# Fitting a minibinder to an HK97 gp10 family phage protein

How can a small protein cover greasy side chains while also satisfying the charges beside them? That is the problem posed by this site on an HK97 gp10 family phage protein, where methionine, isoleucine and valine lie among arginines, lysines and glutamates.

Target sequence: MKEPTGKNEFQAVAKAGFGNFVKAVVDIKQGIMAVGGELHADEEALLVEREGSSRENTWGVNLYTEKSGDEFIEFDSMVNIKPAFGNRSRGIESPAIREQIKAIVRRLVKP

Starting binder, 69 residues: GEEELEEAISKFLDLYNYKFGENGNDDALYIKLLSILEKIYDQMEKRGEEIDPEEFIEKVKEEFKKKLQ

The two are predicted to dock like this:
């Protein structure tokens, strides 16, 4: 997704899937994200194959659509384990990258 | 624990990159490997299973071999 979308659309996707969250992969260079897939890996594939993303810029998160503030975004995905790019956990180790993701998600998810 | 699992995955992916690096590296194939990793992990976590790192990596390798055939 490249344009702001209402929070209620994400809540509907969550209800249809995991219940209380949706999986998303954010491209921090292009400022876009793929949302609602069963796997972060499928969302990353979509960004790489269709949007020209590079894996050094794609990061997996979970969006808890009924929460707000610091609890809205969980930085956790298997796709984040990419030692070639300096990240060795499911989390996002760089505070700068976490802040970039927060800014992108805040722009793309309307209240 | 979870730190041991993440280290095992990280080492496995380092070994994968070394073997398939600049000459054989295919983002589509690498992402396929990640999808297998994620799917197996999600299934184990949903069932509340404790995840043995070595067993997890072996399951991933077996599934990856199937996808290559």
């Amino acid at each position: 997704m490249k344009e702001p979308t209402g929070k209620n659309e994400f809540q509907a996707v969550a209800k249809a899937g995991f219940g209380n969250f949706v999986k998303a992969v954010v491209d921090i260079k292009q400022g876009i994200m793929a949302v609602g897939g069963e796997l972060h890996a499928d969302e990353e594939a979509l960004l790489v194959e269709r949007e020209g993303s590079s894996r050094e810029n794609t990061w997996g998160v979970n969006l808890y659509t009924e929460k707000s503030g610091d609890e809205f975004i969980e930085f956790d995905s298997m796709v984040n384990i990419k030692p070639a790019f300096g990240n060795r956990s499911r989390g996002i180790e760089s505070p700068a990258i976490r802040e970039q993701i927060k800014a992108i998600v805040r722009r793309l998810v309307k209240p | 624990g979870e730190e041991e699992l993440e280290e095992a995955i990280s080492k496995f992916l380092d070994l994968y990159n070394y073997k398939f690096g600049e000459n054989g590296n295919d983002d589509a194939l690498y992402i396929k490997l990640l999808s297998i990793l994620e799917k197996i992990y999600d299934q184990m976590e949903k069932r509340g299973e404790e995840i043995d790192p070595e067993e997890f990596i072996e399951k991933v390798k077996e599934e990856f071999k199937k996808k290559l055939q």

All structures here are computed, and each change in binding reflects how a structure prediction model rates that variant's interface, with nothing measured. Every trial modifies the incumbent, the best design so far, and is compared with it. Residues belong to the binder unless marked as the target's.

## The first and second helices

Problem 1. What does Ile9→Phe + Tyr41→Phe + Asp42→Leu do?

Solution. It ranks far worse. In the first helix, Phe9 keeps its predecessor's contacts with target Met78 and Ile81. In the second, Phe41 lacks the hydroxyl that bonded to target Arg90, and Leu42 cannot form the salt bridge to target Lys23. These polar losses may explain the drop.

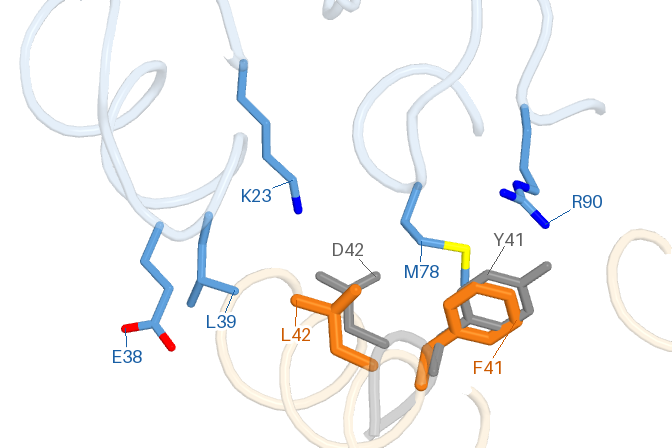
Tyr41→Phe and Asp42→Leu near target Lys23 and Arg90, with old side chains gray, new ones orange and target residues blue. Only one of the repeated predictions is pictured each time, with dashes for its possible hydrogen bonds; some don't hold up in repeat predictions, and the text doesn't count them.

Problem 2. How does Asp14→Glu + Ala28→Leu compare?

Solution. This is a better predicted binder and becomes the incumbent. Glu14 preserves the salt bridge to target Arg88. Early in the second helix, Ala28 only grazed target Glu49, whereas Leu28 rests against target Ala45, Val48 and Glu49. Added nonpolar contact plausibly helps, though neither replacement is tested alone.

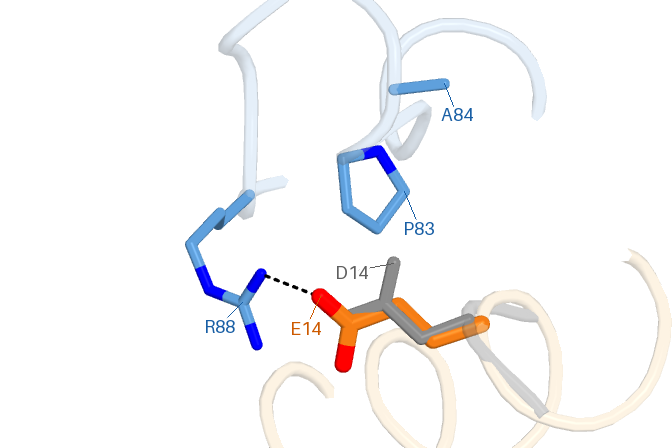
Asp14→Glu beside target Pro83 and Arg88.

Problem 3. What follows from Ser10→Ala + Ser35→Gly?

Solution. The ranking is essentially unchanged, so the incumbent stays. Both serines were peripheral. Ala10 settles against target Arg88, while Gly35 just brushes target Leu39 and Ala41.

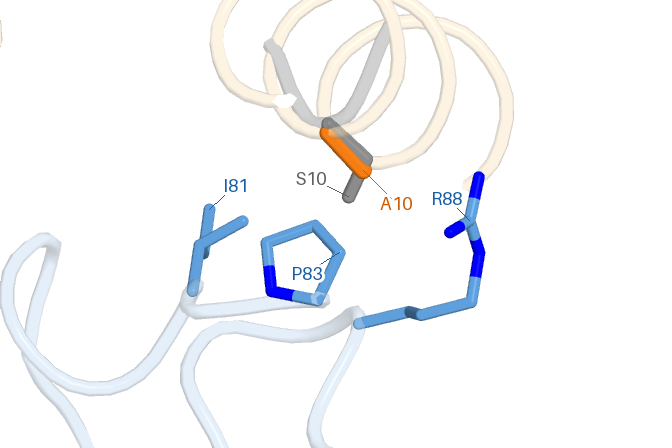
Ser10→Ala near target Ile81, Pro83 and Arg88.

Problem 4. Where does Glu6→Ile + Lys39→Phe + Asp42→Lys rank?

Solution. It scores below the incumbent. Ile6 touches target Ile81 and Arg90 but gives up the salt bridge and backbone hydrogen bond to that arginine. Lys42 cannot pair with target Lys23, and Phe39 loosens contact with target Leu39. Losing the acids is a likely cost.

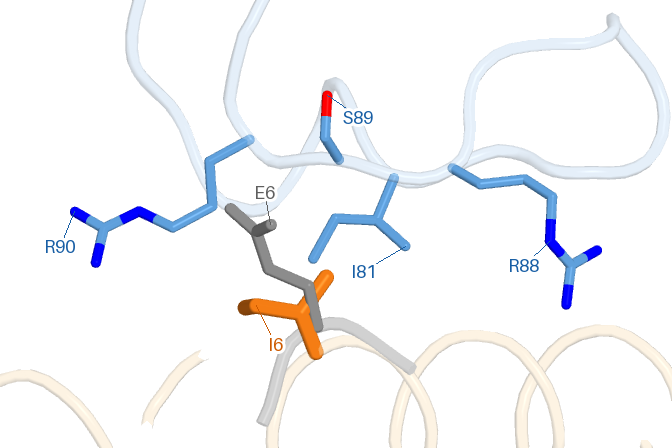
Glu6→Ile beside target Ile81 and Arg90.

## The second helix and its neighbors

Problem 5. How does Ile9→Ser + Leu28→Lys + Ile31→Met + Glu38→Gln fare?

Solution. Predicted binding is far weaker, and the model cannot place the binder reliably. In the incumbent, Ile9, Leu28 and Ile31 supply nonpolar contact. Glu38 pairs with target Lys23 and hydrogen-bonds to target His40 and the backbone of target His40 and Ala41. With all these altered, blame cannot be assigned.

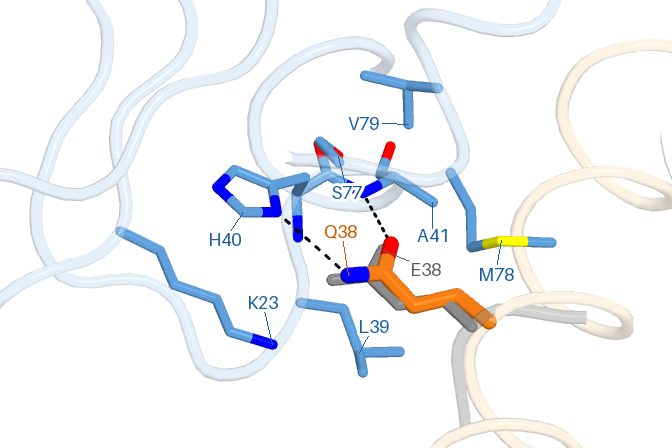
Glu38→Gln with target Lys23, His40 and Ala41.

Problem 6. And Glu14→Asp + Leu28→Ala + Glu38→Lys + Tyr41→Ser?

Solution. It ranks far worse, with no dependable binding arrangement. Asp14 and Ala28 merely restore starting residues, so suspicion falls on the others. Lysine reverses the charge facing target Lys23, and serine is probably too short to reach target Met78 and Arg90.

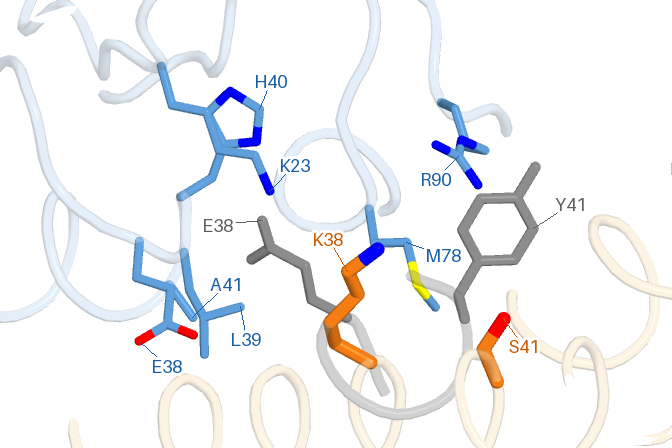
Glu38→Lys and Tyr41→Ser with target Lys23, Met78 and Arg90.

## The helix faces and their margins

Problem 7. What comes of Ser10→Ala + Leu15→Phe + Glu22→Phe?

Solution. The variant scores above the incumbent and replaces it. Ala10 again meets target Arg88, but neither phenylalanine steadily touches the target. The loop between the first two helices shifts its contacts: Asn25 gains target Phe85 and Asp26 bonds to target Ser54, while Asp27 and nearby Tyr30 ease off target Arg55. The benefit may be indirect.

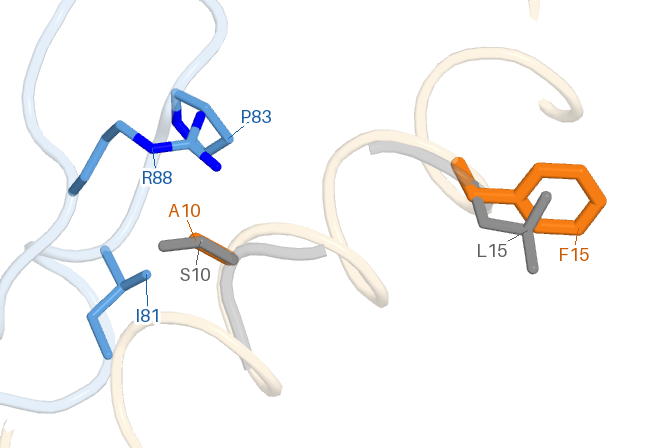
Ser10→Ala and Leu15→Phe, with target Ile81, Pro83 and Arg88.

Problem 8. How does the model rate Glu6→Asp + Ile9→Val + Leu13→Gln + Leu34→Val?

Solution. It is a poorer predicted binder. Asp6 retains the bonds to target Arg90, and Val34 gains target Met78 and Val79. However, Val9 loses target Met78, and Gln13 trades nonpolar contact with target Ile81 for a backbone hydrogen bond. The loop's new contacts also disappear, so several causes are possible.

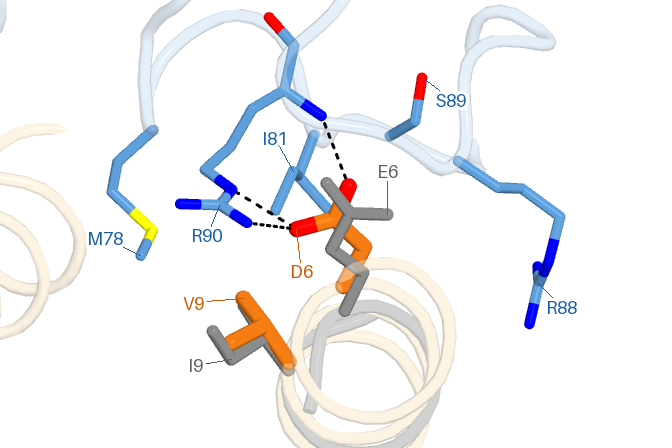
Glu6→Asp and Ile9→Val near target Met78, Ile81 and Arg90.

Problem 9. What happens with Leu34→Ala + Lys39→Arg?

Solution. The pair ranks worse. Arg39 lies against target Leu39 as lysine did, and position 34 has only glancing contacts either way. Yet Ile9 and Leu37 both lose target Met78, suggesting that Leu34 may support its neighbors.

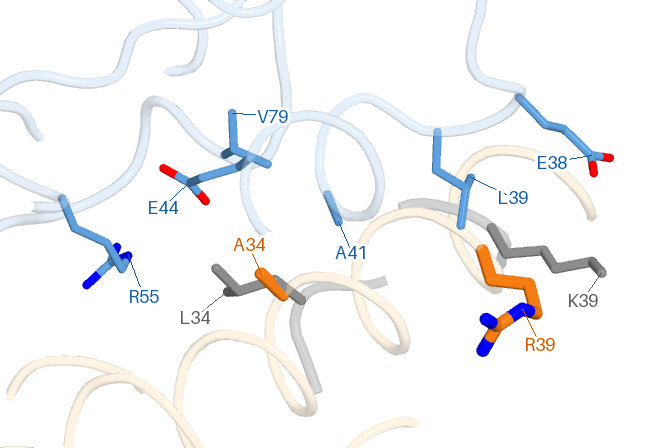
Leu34→Ala and Lys39→Arg near target Leu39, Ala41 and Val79.

Problem 10. Where does Ala10→Gln + Leu37→Asp + Lys39→Tyr + Tyr41→Ala land?

Solution. It scores far below the incumbent. Gln10 adds a hydrogen bond to the backbone of target Arg88, but Asp37 and Ala41 scarcely cover target Met78, and Tyr39 only skims target Leu39. Target Arg90 loses its bonds to Tyr41 and Glu6. The new bond seems insufficient compensation.

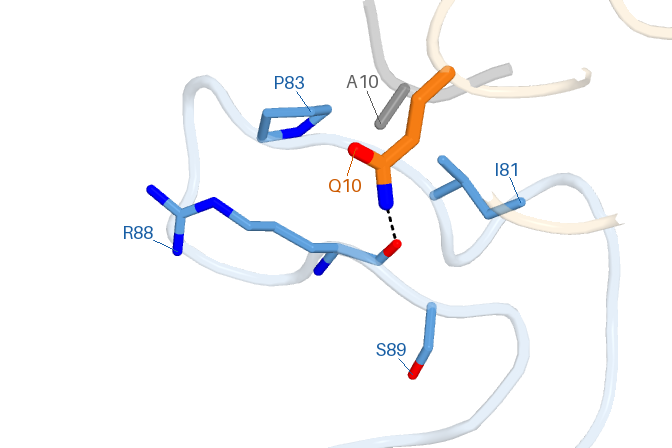
Ala10→Gln beside target Arg88 and Ser89.

## The loop and the flanking helices

Problem 11. What is the effect of Asn17→Val + Asn25→Glu + Met44→Ala + Glu62→Lys?

Solution. Predicted binding is stronger, making this the incumbent. Asn25 hydrogen-bonded to target Arg55; Glu25 forms a salt bridge with it and lies against target Ala84 and Phe85. Val17, Ala44 and third-helix Lys62 have no lasting target contact. The new charge pair is an attractive explanation, although it is not isolated.

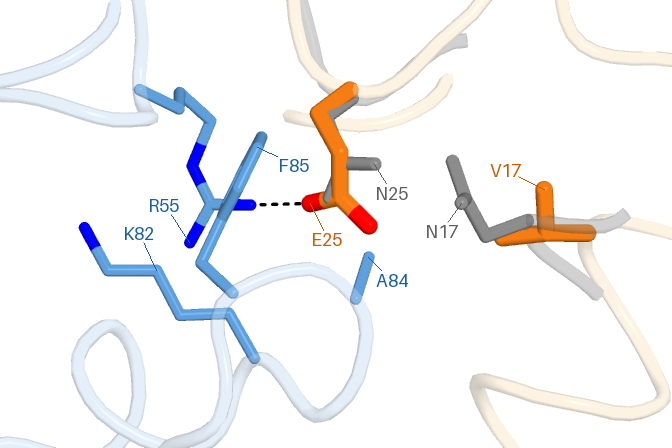
Asn25→Glu and Asn17→Val, with target Arg55, Ala84 and Phe85.

Problem 12. How does Glu25→Lys + Glu38→Asp perform?

Solution. By the model, it is far less likely to bind. Lys25 loses its hold, consistent with repulsion from target Arg55. Asp38 keeps the backbone hydrogen bonds but loses target Lys23, Met78 and the His40 side chain. Aspartate has glutamate's charge but apparently lacks the reach.

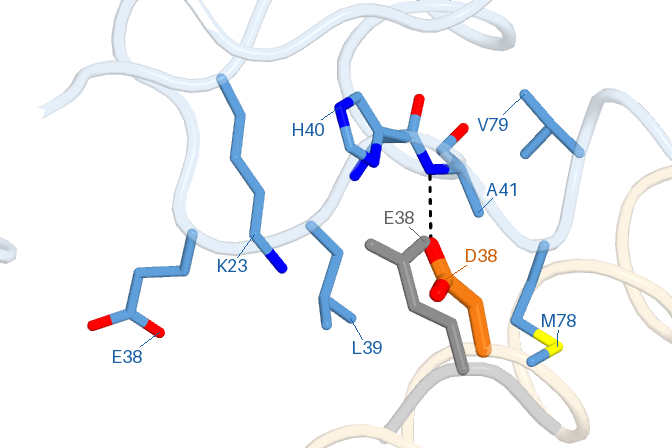
Glu38→Asp among target Lys23, His40, Ala41 and Met78.

Problem 13. What about Leu34→Ala + Lys39→Arg + Lys46→Phe?

Solution. This ranks far worse. Ala34 and Arg39 barely reach the target, and Phe46, like Lys46, makes no stable contact. Ile9 again loses target Met78, and Glu25 loses target Arg55. Direct contacts at the replaced positions hardly explain so large a fall.

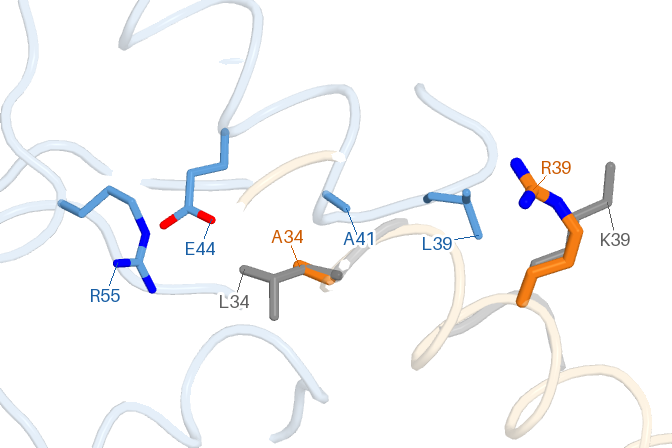
Leu34→Ala and Lys39→Arg near target Leu39 and Ala41.

Problem 14. How is Leu13→Asp + Glu25→Arg + Ile31→Asn judged?

Solution. Predicted binding is weaker. Asn31 hydrogen-bonds to target Glu49 and Arg55 but abandons target Ala41 and Val48, which isoleucine covered. Arg25 keeps only a hydrogen bond from its backbone to target Arg55, and Asp13 meets target Pro83. The new bonds seem not to repay the lost packing and charge pairing.

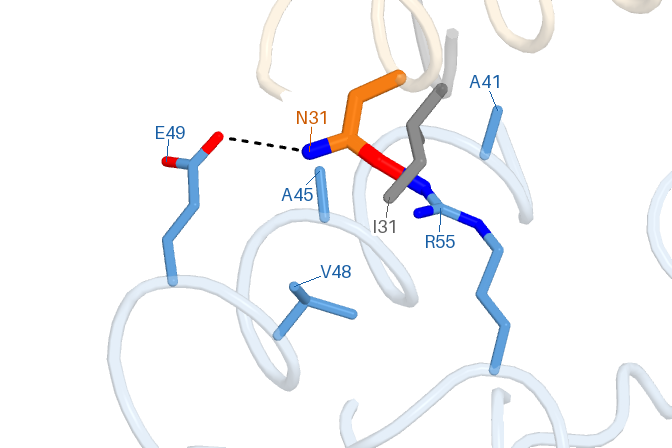
Ile31→Asn among target Ala41, Val48, Glu49 and Arg55.

Problem 15. What results from Glu14→Pro + Glu25→Lys + Leu28→Lys + Glu38→Asp?

Solution. It is a much poorer predicted binder. Salt bridges from positions 14, 25 and 38 to target Arg88, Arg55 and Lys23 vanish, and Lys28 leaves the patch around target Val48. Proline may also strain the first helix.

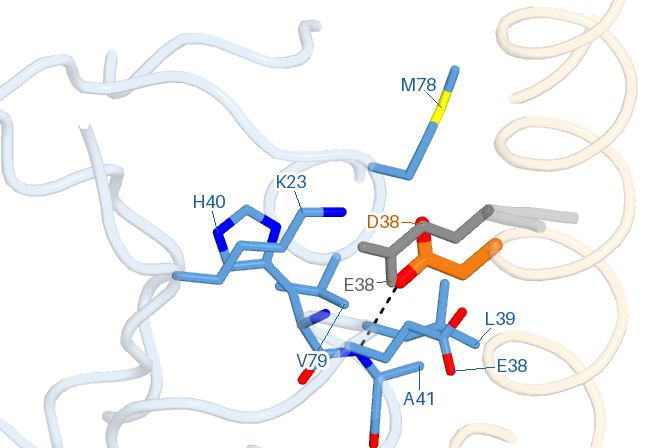
Glu38→Asp with target Lys23, Leu39 and His40.

## The first helix and the loop

Problem 16. How does Glu2→Gln + Glu6→Ala + Leu13→Ile + Leu37→Phe rank?

Solution. It falls far below the incumbent. Both glutamates formed salt bridges with target Arg90; now Gln2 offers a neutral hydrogen bond and Ala6 almost nothing. Ile13 stays marginal, and Phe37, despite its size, covers target Met78 less than leucine did. Removing the acids probably contributes.

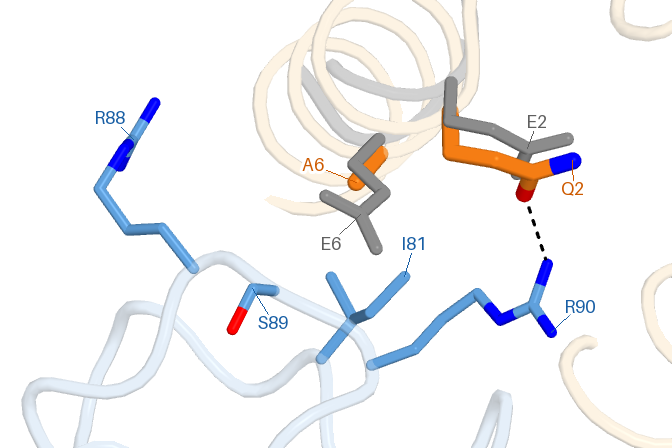
Glu6→Ala and Glu2→Gln near target Ser89 and Arg90.

Problem 17. What does Lys11→Glu + Glu25→Lys + Asp26→Gly + Tyr30→Ile bring?

Solution. It is less likely to bind, by the model. Lys25 and Gly26 both disengage, costing the salt bridge to target Arg55 and the hydrogen bond to target Ser54. Ile30 and Asp27 pick up target Arg55, apparently without making up the difference. Glu11 only grazes target Arg88.

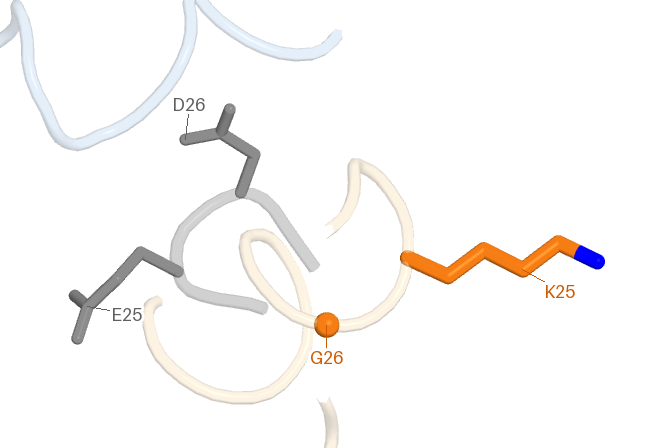
Glu25→Lys and Asp26→Gly, with the old binder laid onto the new pose and no target residue near enough to draw.

Problem 18. Where does Glu2→Asp + Ile9→Val + Asp26→Gly + Glu54→Leu stand?

Solution. The variant ranks worse. Shorter Asp2 loses the salt bridge to target Arg90. Val9 keeps target Met78 and Ile81, and third-helix Leu54 lies outside the interface. Gly26 releases target Ser54, and Glu25 loses target Arg55, hinting that Asp26 helps position the loop.

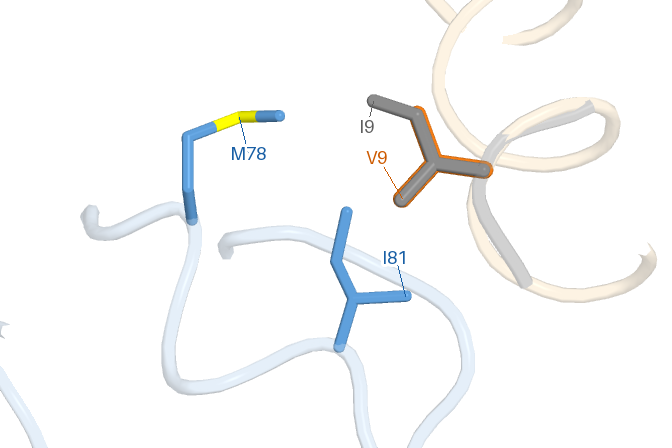
Ile9→Val beside target Met78 and Ile81.

Problem 19. How does Ile9→Arg + Glu25→Asp + Ile31→Arg compare?

Solution. Predicted binding is far weaker, and no trustworthy complex emerges. Charged arginines replace isoleucines that covered target Met78, Ile81 and Val48, and Arg31 might also repel target Arg55. The effect of shortening Glu25 cannot be separated out.

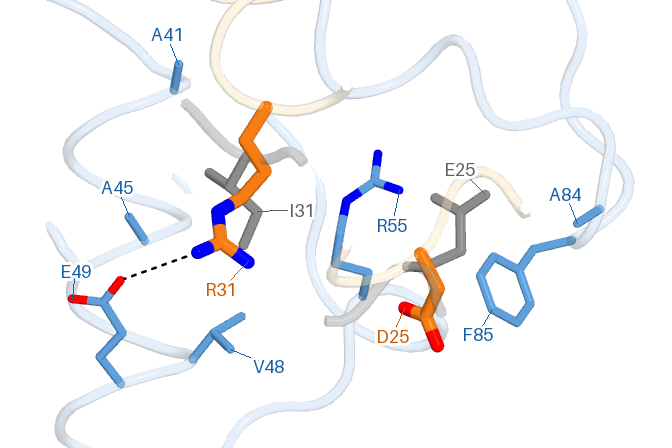
Glu25→Asp and Ile31→Arg, with target Val48, Arg55 and Phe85.

## What the target asks of a binder

The best design comes from trial 11 and carries forward the replacements of trials 2 and 7. It ranks far better than the start, with a confidently predicted interface.

Final sequence: GEEELEEAIAKFLEFYVYKFGFNGEDDLLYIKLLSILEKIYDQAEKRGEEIDPEEFIEKVKKEFKKKLQ

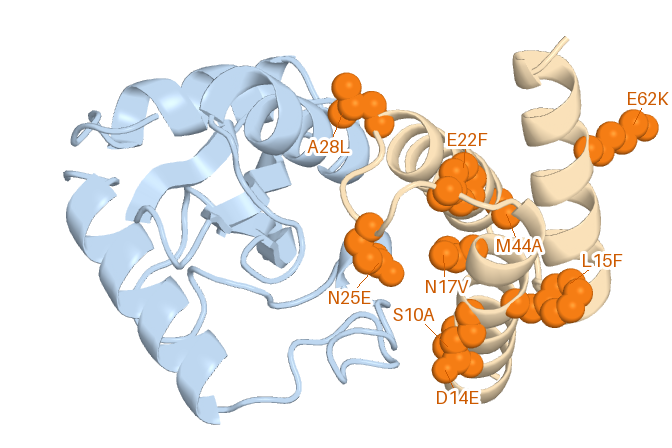
The final complex, with the target pale blue, the binder pale orange and side chains differing from the start as orange spheres.

Because replacements came in groups, the preferences at each position are inferences. The predictions favor acids facing the target's positive charges: Glu2 and Glu6 at target Arg90, Glu7 and Glu14 at target Arg88, Glu25 at target Arg55, and Glu38 and Asp42 at target Lys23. Glutamate's length appears useful at positions 2 and 38. Asp26 adds a hydrogen bond to target Ser54, and Tyr41 both covers target Met78 and bonds to target Arg90.

Between the charges, the predictions favor medium-sized aliphatic side chains: Ile9 and Leu37 over target Met78, and Leu28 and Ile31 over target Ala45 and Val48, with Leu34 as possible support. They disfavor removing or reversing the paired acids, placing polar or charged groups on these nonpolar patches, and trading established packing for an extra hydrogen bond.